Designing a nanobody against a DUF2508 protein from Kurthia

The target was a DUF2508 domain-containing protein from Kurthia, or possibly one domain of it. The site was a mostly helical surface bearing acidic, polar and hydrophobic side chains.

Target sequence: MLEKFKVEDAQKAQWLYDSAEDTLAEIQTFLKAGHYAAAEIATEELHDNINQIRMLSKAKKDHDRLVRLAKSLKDKNIQAEVISCTSTHSI

Starting nanobody: QVQLQESGGGLVQAGGSLRLSCAASGSVSGIHSVGWYRQAPGKQRELVAVINSRGIYYADSVKGRFTISRDNAKNTVYLQMDSLRPEDTAVYYCNAFLRYSGGEQYWGQGTQVTVSS

Backbone model:
């Protein structure tokens, strides 16, 4: 769970997962009972839950990409400083 | 254990209104969804309305006349029944799915609604 989502999103992601499991069980119950329109309403809730989970996962992926970019820029800046320092030794 | 208690049934003339309540008590961690069912003598139990966090369903026979709503602070769901007809006469039951239970359901004991012509 935590590896797939930002730390601040972990509790919300867990709530969405638990809600999805409850909704899946509800859909199964309605289908077995022949309440197909009620089952259809429950599938709309499941769709929304999964969409929200997907959006939280995307936010984590975007965040990790920015962190990697920032690290790469710091590494290049350190190398550039070393090169610049060497250049300023010539009289 | 969770218990559901229905109230608000009774005798009313055609065209009248009633408001049913379904109150949950006991070790309740939260209600995921609630449905109202009804059963007239000699008929199968039928689904009337359902409310969950994202939407509401109404059976065609009651759409536009009945309104389902919930008060999460009171763990109570209501069924406002307007423009009542003799064919709405039935025992009305509430059914709840509980959160974090993997689909656990609870039923009330029912409340009689009688609509006279």
């Amino acid at each position: 769970m935590l590896e797939k989502f930002k730390v601040e999103d972990a509790q919300k992601a867990q709530w969405l997962y638990d809600s999805a499991e409850d909704t899946l069980a509800e859909i199964q119950t309605f289908l077995k009972a022949g309440h197909y329109a009620a089952a259809e309403i429950a599938t709309e809730e499941l769709h929304d839950n999964i969409n929200q989970i997907r959006m939280l996962s995307k936010a984590k992926k975007d965040h990790d990409r920015l962190v990697r970019l920032a690290k790469s820029l710091k590494d290049k800046n350190i190398q550039a400083e070393v090169i610049s320092c060497t250049s300023t030794h010539s009289i | 254990q969770v218990q559901l208690q229905e109230s608000g049934g009774g005798l009313v003339q055609a065209g009248g209104s009633l408001r049913l309540s379904c109150a949950a008590s006991g070790s309740v961690s939260g209600i995921h969804s609630v449905g109202w069912y009804r059963q007239a003598p000699g008929k199968q139990r039928e689904l009337v309305a359902v409310i969950n966090s994202r939407g509401i369903y109404y059976a065609d026979s009651v759409k536009g006349r009945f309104t389902i709503s919930r008060d999460n602070a009171k763990n109570t769901v209501y069924l406002q029944m307007d423009s009542l007809r003799p064919e709405d006469t039935a025992v009305y039951y509430c059914n709840a799915f509980l959160r974090y239970s993997g689909g656990e359901q609870y039923w009330g004991q029912g409340t009689q609604v009688t609509v006279s012509s």

Nothing was tested at the bench; all structures and effects on binding were computed. Residues were numbered sequentially along each chain, without an antibody scheme. Each trial edited the nanobody and was compared with the best design so far, the incumbent.

The first trial, F97K in CDR3, was predicted to impair binding. Neither the starting nanobody nor this variant could be placed reliably on the target, so no contact explained the cost of trading a ring for a charge.

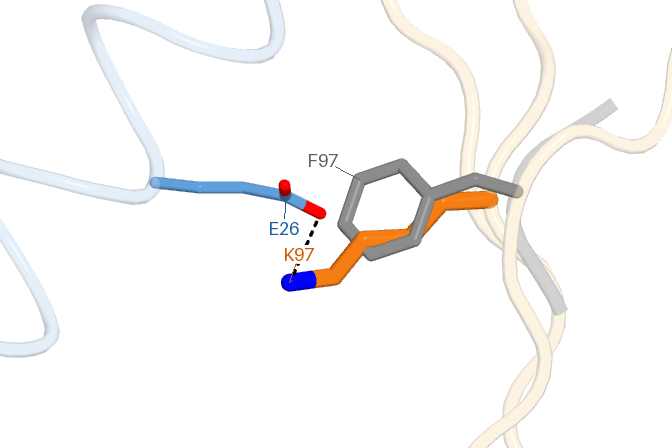
F97K near the target's E26, with the old binder laid onto the new pose; old side chains are gray, new ones orange and target residues blue. Throughout, dashed lines are the polar contacts of just the one model drawn; only those that persist from model to model count as bonds in the text.

With H32R in CDR1, predicted affinity rose sharply. A defined pose emerged, in which the arginine formed salt bridges with the target's E26 and E45, hydrogen-bonded to S19 and T23, and lay against D22 and E26. A long, positive side chain plausibly suited this acidic patch. The variant became the incumbent.

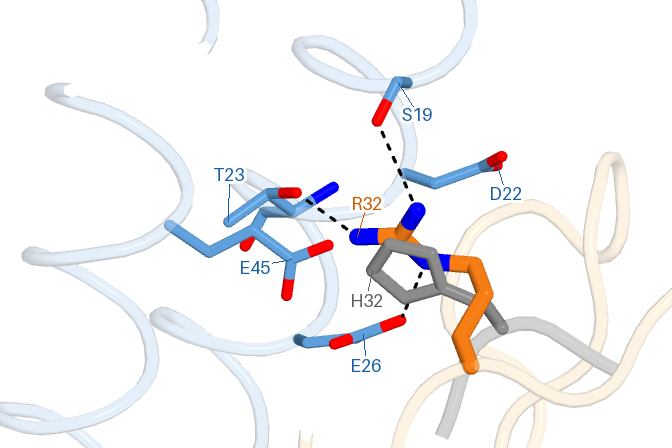
H32R with the target's S19, D22, T23, E26 and E45.

It seemed from the modelling that V50P+S53G+G55S, all in CDR2, bound far less strongly. The original residues had only grazed the target's F30, A38, I41 and E45, yet the pose became uncertain. Adding a proline and moving a glycine may have disturbed the backbone.

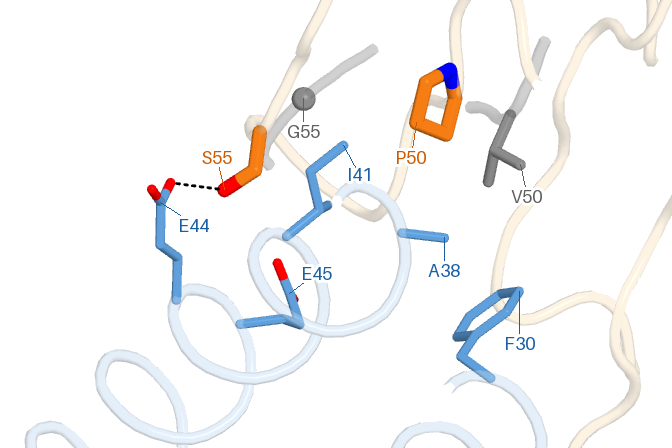
V50P and G55S with the target's F30, A38, I41, E44 and E45.

Per the model, N52Q+R99H+S101G probably boosted affinity. In CDR2, the longer Q52 moved its hydrogen bond from the backbone of the target's I41 to that of A38, and rested against I41. In CDR3, H99 exchanged arginine's contacts with the target's W15 for a hydrogen bond to D22, which residue 101 still only brushed. The binder's Y100 and G103 gained hydrogen bonds to D18 and T29, respectively, while R32 lost its bond to S19. The edits shared the credit and were carried forward together.

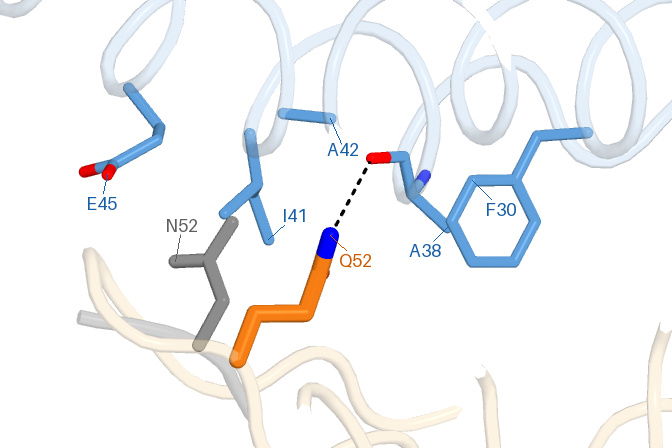
N52Q with the target's F30, A38, I41, A42 and E45.

Y57M+F97K+H99R was expected to impair binding severely. Y57, in CDR2, had covered the target's A37, F97 had lain across E26, T29 and F30, and H99 had bonded to D22. With all three rings replaced by flexible chains, no reliable pose remained.

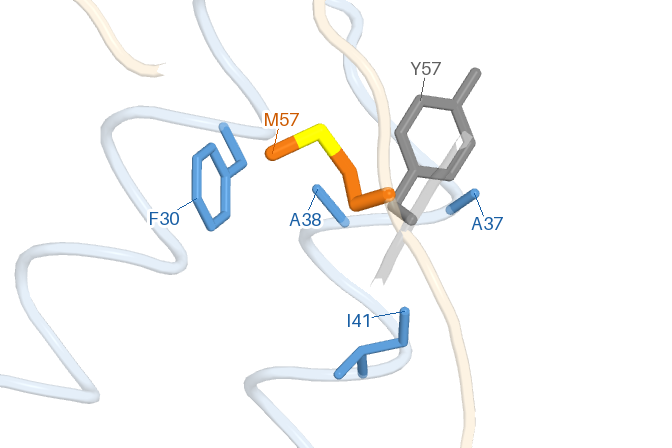
Y57M with the target's F30, A37, A38 and I41.

The R32N+I56L+Y57V variant's computed affinity decreased. In this incumbent, R32 formed salt bridges with the target's D22 and E26; neutral asparagine offered just a hydrogen bond to E26. L56 remained marginal to the target's I41, and V57 touched A37 and A38. CDR3 made new contacts but lost its bonds to D18 and T29. The missing charge was one plausible cause.

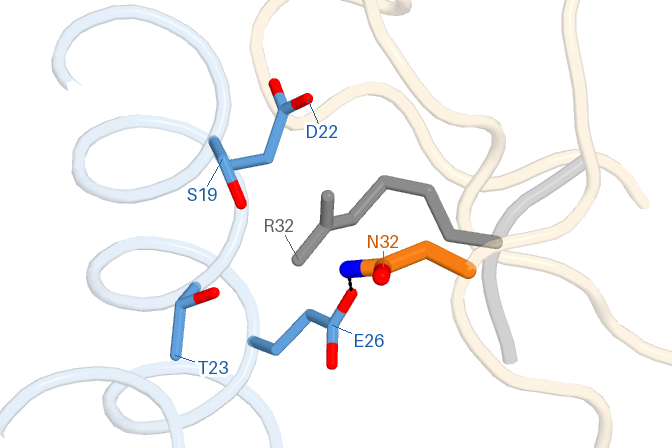
R32N with the target's S19, D22, T23 and E26.

Reverting with R32H alone appeared, in the prediction, to weaken binding greatly. Histidine hydrogen-bonded to the target's T23 and E45, but the salt bridges disappeared, as did F97's packing on the target's F30 and the CDR3 bonds to D18 and T29. This arrangement apparently depended on arginine's charge and reach.

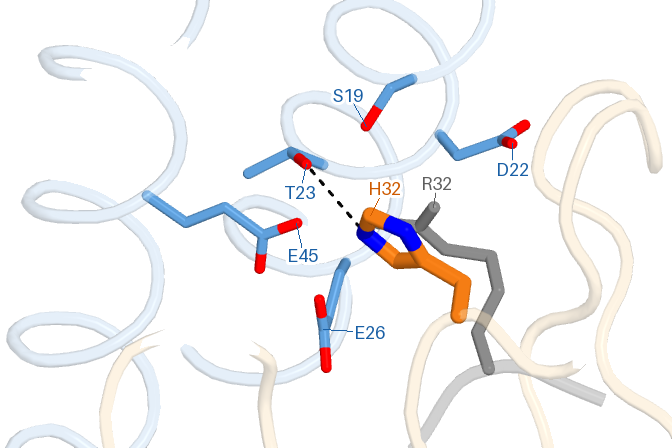
R32H with the target's S19, D22, T23, E26 and E45.

According to the model, F97Y probably lowered affinity. Tyrosine lay against the target's E26, T29 and F30 just as phenylalanine had, so the contacts did not explain why the added hydroxyl was disfavored.

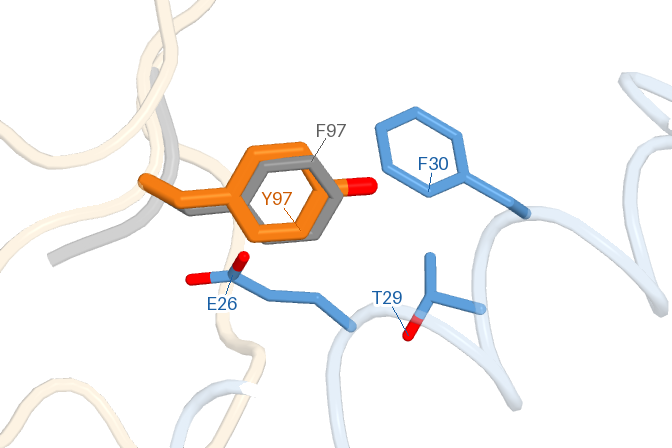
F97Y with the target's E26, T29 and F30.

S53R+G55N+F97H was predicted to damage binding badly. S53 had hydrogen-bonded to the target's E45, G55 had skirted I41, and F97 had supplied a nonpolar face. The variant had no dependable pose, despite placing another positive charge where a serine had met an acid.

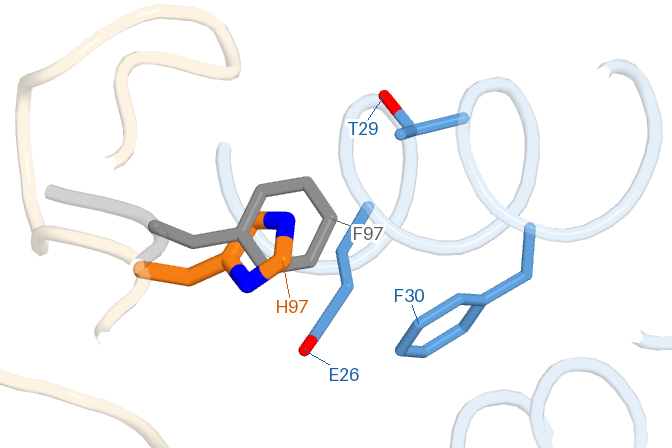
F97H with the target's E26, T29 and F30.

For Y57W, modelled affinity fell. The larger ring still rested on the target's A37 and found no new partner. Elsewhere, binder hydrogen bonds to the target's D18 and T29 gave way to bonds to S19 and D22, so the cost may have been indirect.

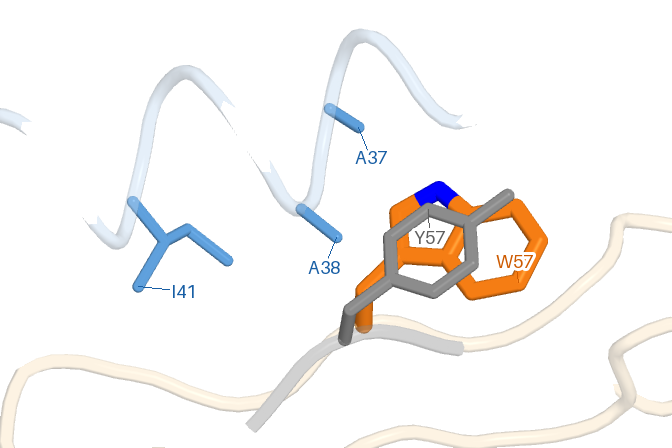
Y57W with the target's A37, A38 and I41.

Y57Q also seemed, by computation, to bind less strongly than the incumbent. Glutamine kept the contact with the target's A37 and H99 gained packing, but the binder's R54 left D48 and G103 lost its bond to T29. Merely reaching A37 was apparently not enough; tyrosine's particular shape may have helped seat the loops.

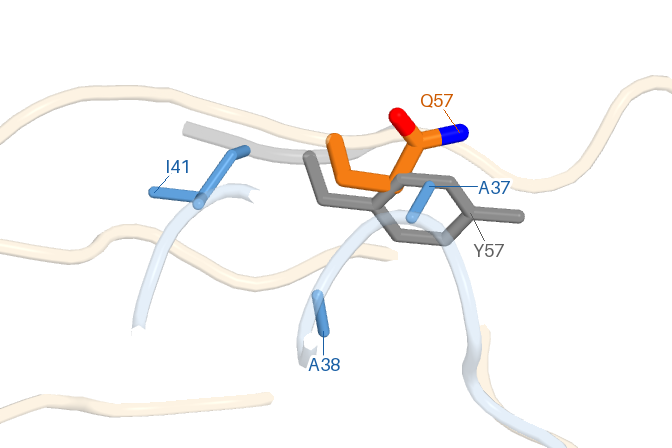
Y57Q with the target's A37, A38 and I41.

In the model, L98S in CDR3 probably cut affinity sharply. Both leucine and serine scarcely reached the target's D22, but R32 stopped packing against E26 and G103 lost its bond to T29. The leucine may have supported the binding loops from within the nanobody.

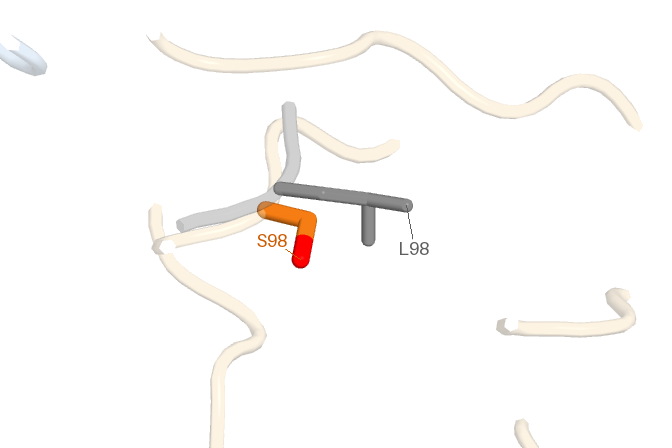
L98S, with no target residue close enough to be drawn.

F97L+L98I+Y100F was expected to impair binding heavily. Y100 had lain against the target's D18 and hydrogen-bonded to it, with its backbone bonded to D22. The edits removed its hydroxyl, took away the ring at 97 and reshaped 98, and the pose became unreliable. Hydrophobicity alone evidently did not preserve the fit.

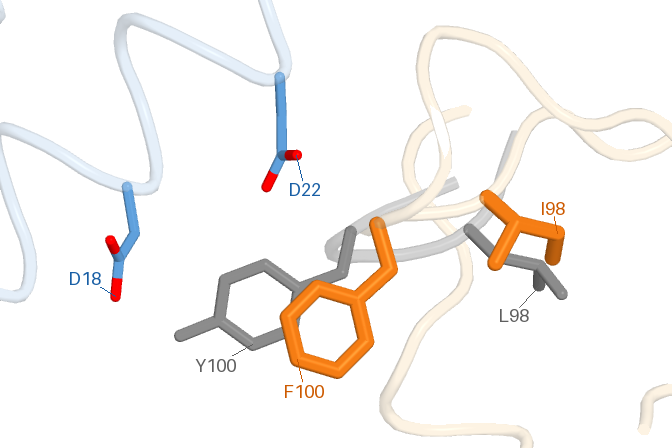
Y100F and L98I with the target's D18 and D22.

The R32H+V50W+F97Y variant's predicted affinity increased, and the pose shifted. Where valine had barely reached the target's F30, W50 spread across E26, F30, I41 and A42 and hydrogen-bonded to E26. H32 gave up the salt bridges, packing on the target's S19 and D22 and keeping the bond to T23. Y97 moved onto D22, A25 and E26. The binder's framework L47 met F30, while Q52 left A38 and I41 for T23 and E45.

R32H and F97Y had each fared worse alone, so the tryptophan likely made the difference, its broad ring covering a hydrophobic patch and its NH serving an acid. It was never tried alone, however, and the other edits may have suited the new pose. All three entered the incumbent.

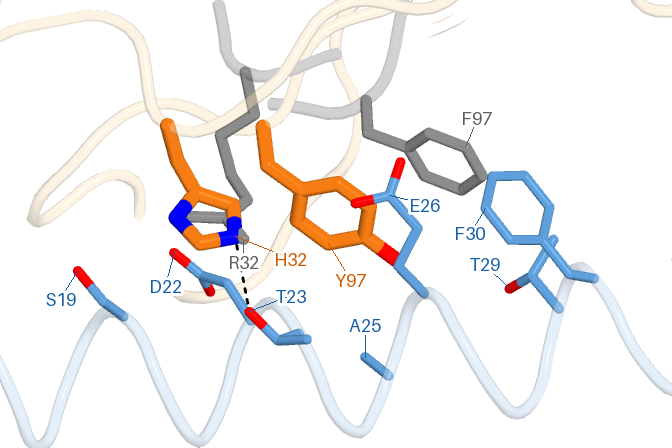
R32H and F97Y with the target's S19, D22, T23, A25, E26, T29 and F30.

It seemed from the model that S53D+H99R+Y100L bound less strongly. D53 replaced serine's side-chain hydrogen bond to the target's E45 with a like charge nearby. R99 stayed against W15 but lost histidine's bond to S19. Y100 had covered the target's Q14, W15 and D18, whereas leucine made no lasting contact. Any of these could have contributed.

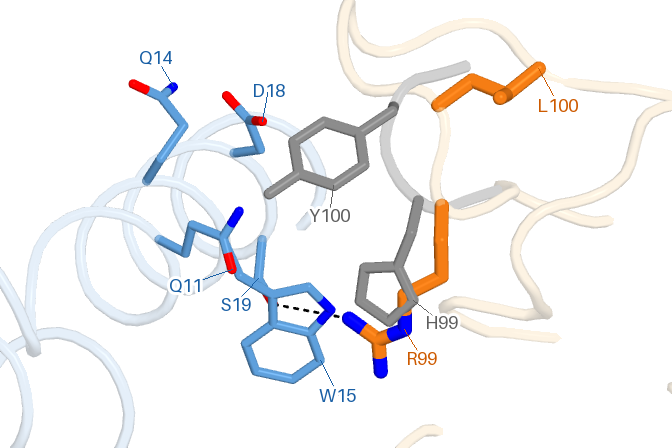
Y100L and H99R with the target's Q11, Q14, W15, D18 and S19.

Per the model, S53N+Y97D+Y100I probably reduced affinity. N53 held the target's E45 only through its backbone, and D97 replaced aromatic packing with a negative charge beside D22, a likely repulsion. I100 packed on the target's W15, D18 and S19 without tyrosine's hydrogen bonds. H32 gained bonds to S19, but H99 lost its hold on S19 and W15.

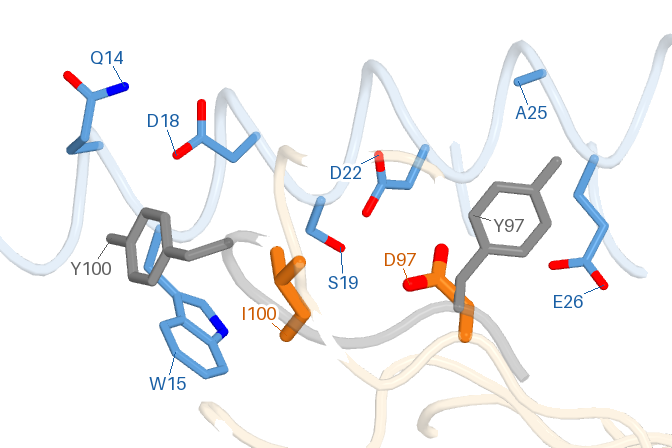
Y100I and Y97D with the target's Q14, W15, D18, S19, D22, A25 and E26.

S29L+S53G+Y97N was predicted to impair binding markedly. In CDR1, residue 29 lost its faint contact with the target's W15. G53 no longer bonded to E45, nor did the neighboring R54 backbone. N97 offered a hydrogen bond to the target's E26 in place of a ring's packing, and Y100 loosened from Q14 and W15. The losses thus spanned the interface.

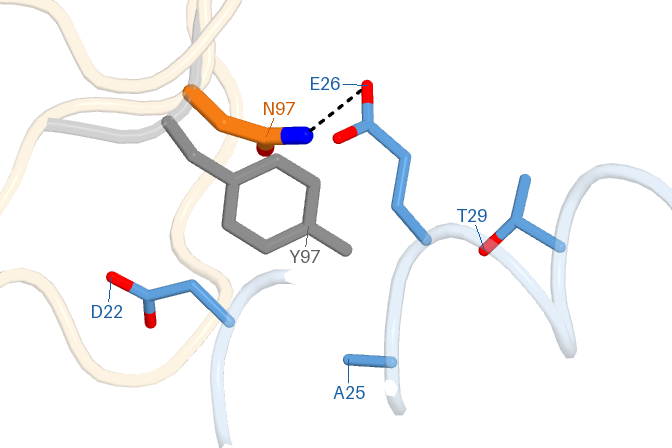
Y97N with the target's D22, A25, E26 and T29.

With Q105L in CDR3, computed affinity dropped steeply. The glutamine had only skimmed the target's T29, yet the variant could not be placed with confidence. That slight contact did not account for so large an effect.

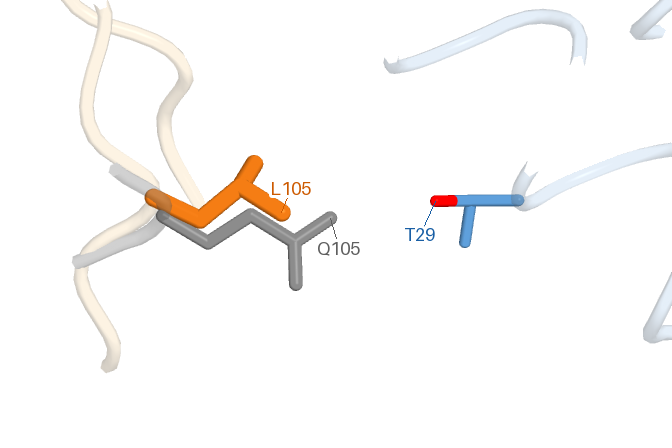
Q105L near the target's T29, with the variant laid onto the earlier design's pose.

The best design overall was the incumbent produced by R32H+V50W+F97Y. With H32 restored, it differed from the start by V50W+N52Q+F97Y+R99H+S101G, and it had a confidently modelled interface and far better predicted binding.

Final nanobody: QVQLQESGGGLVQAGGSLRLSCAASGSVSGIHSVGWYRQAPGKQRELVAWIQSRGIYYADSVKGRFTISRDNAKNTVYLQMDSLRPEDTAVYYCNAYLHYGGGEQYWGQGTQVTVSS

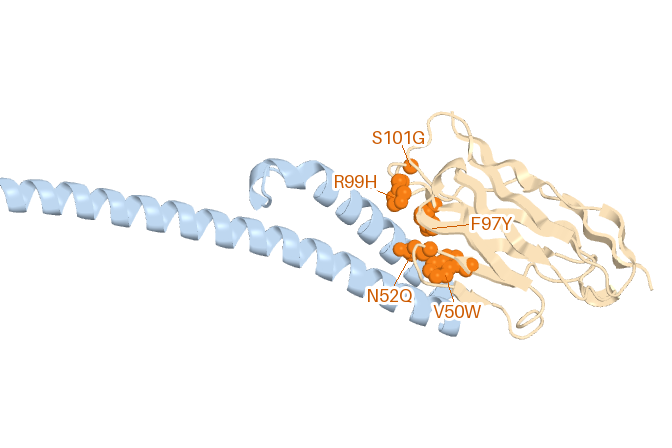
The final complex, with the target pale blue, the binder pale orange and side chains that differ from the start as orange spheres.

What this target wanted, as far as the predictions went, was aromatic packing interwoven with hydrogen bonds to its acids. They favored tryptophan at binder position 50 over the target's E26, F30, I41 and A42, flanked by L47 against F30 and H35 and by Y57 against A37, A38 and I41. In CDR3 they favored a six-membered ring at 97 beside the target's E26, histidine at 99 against W15 and S19, and tyrosine at 100 across Q14, W15 and D18.

Among the polar contacts, the binder's S33 bonded to E26 and Q52 to T23. A small hydroxyl at 53 and the backbone of 53 to 55 held the target's E45, while R54 paired with D48. Position 32 depended on context: arginine was favored in the earlier pose, and histidine sufficed alongside W50 and Y97.

The predictions argued against replacing Y57, L98 or Q105, even though the latter two hardly met the target. With less certainty, because those edits mostly came in groups, they also disfavored acids at 53 or 97, proline at 50, and removing the rings at 97 and 100.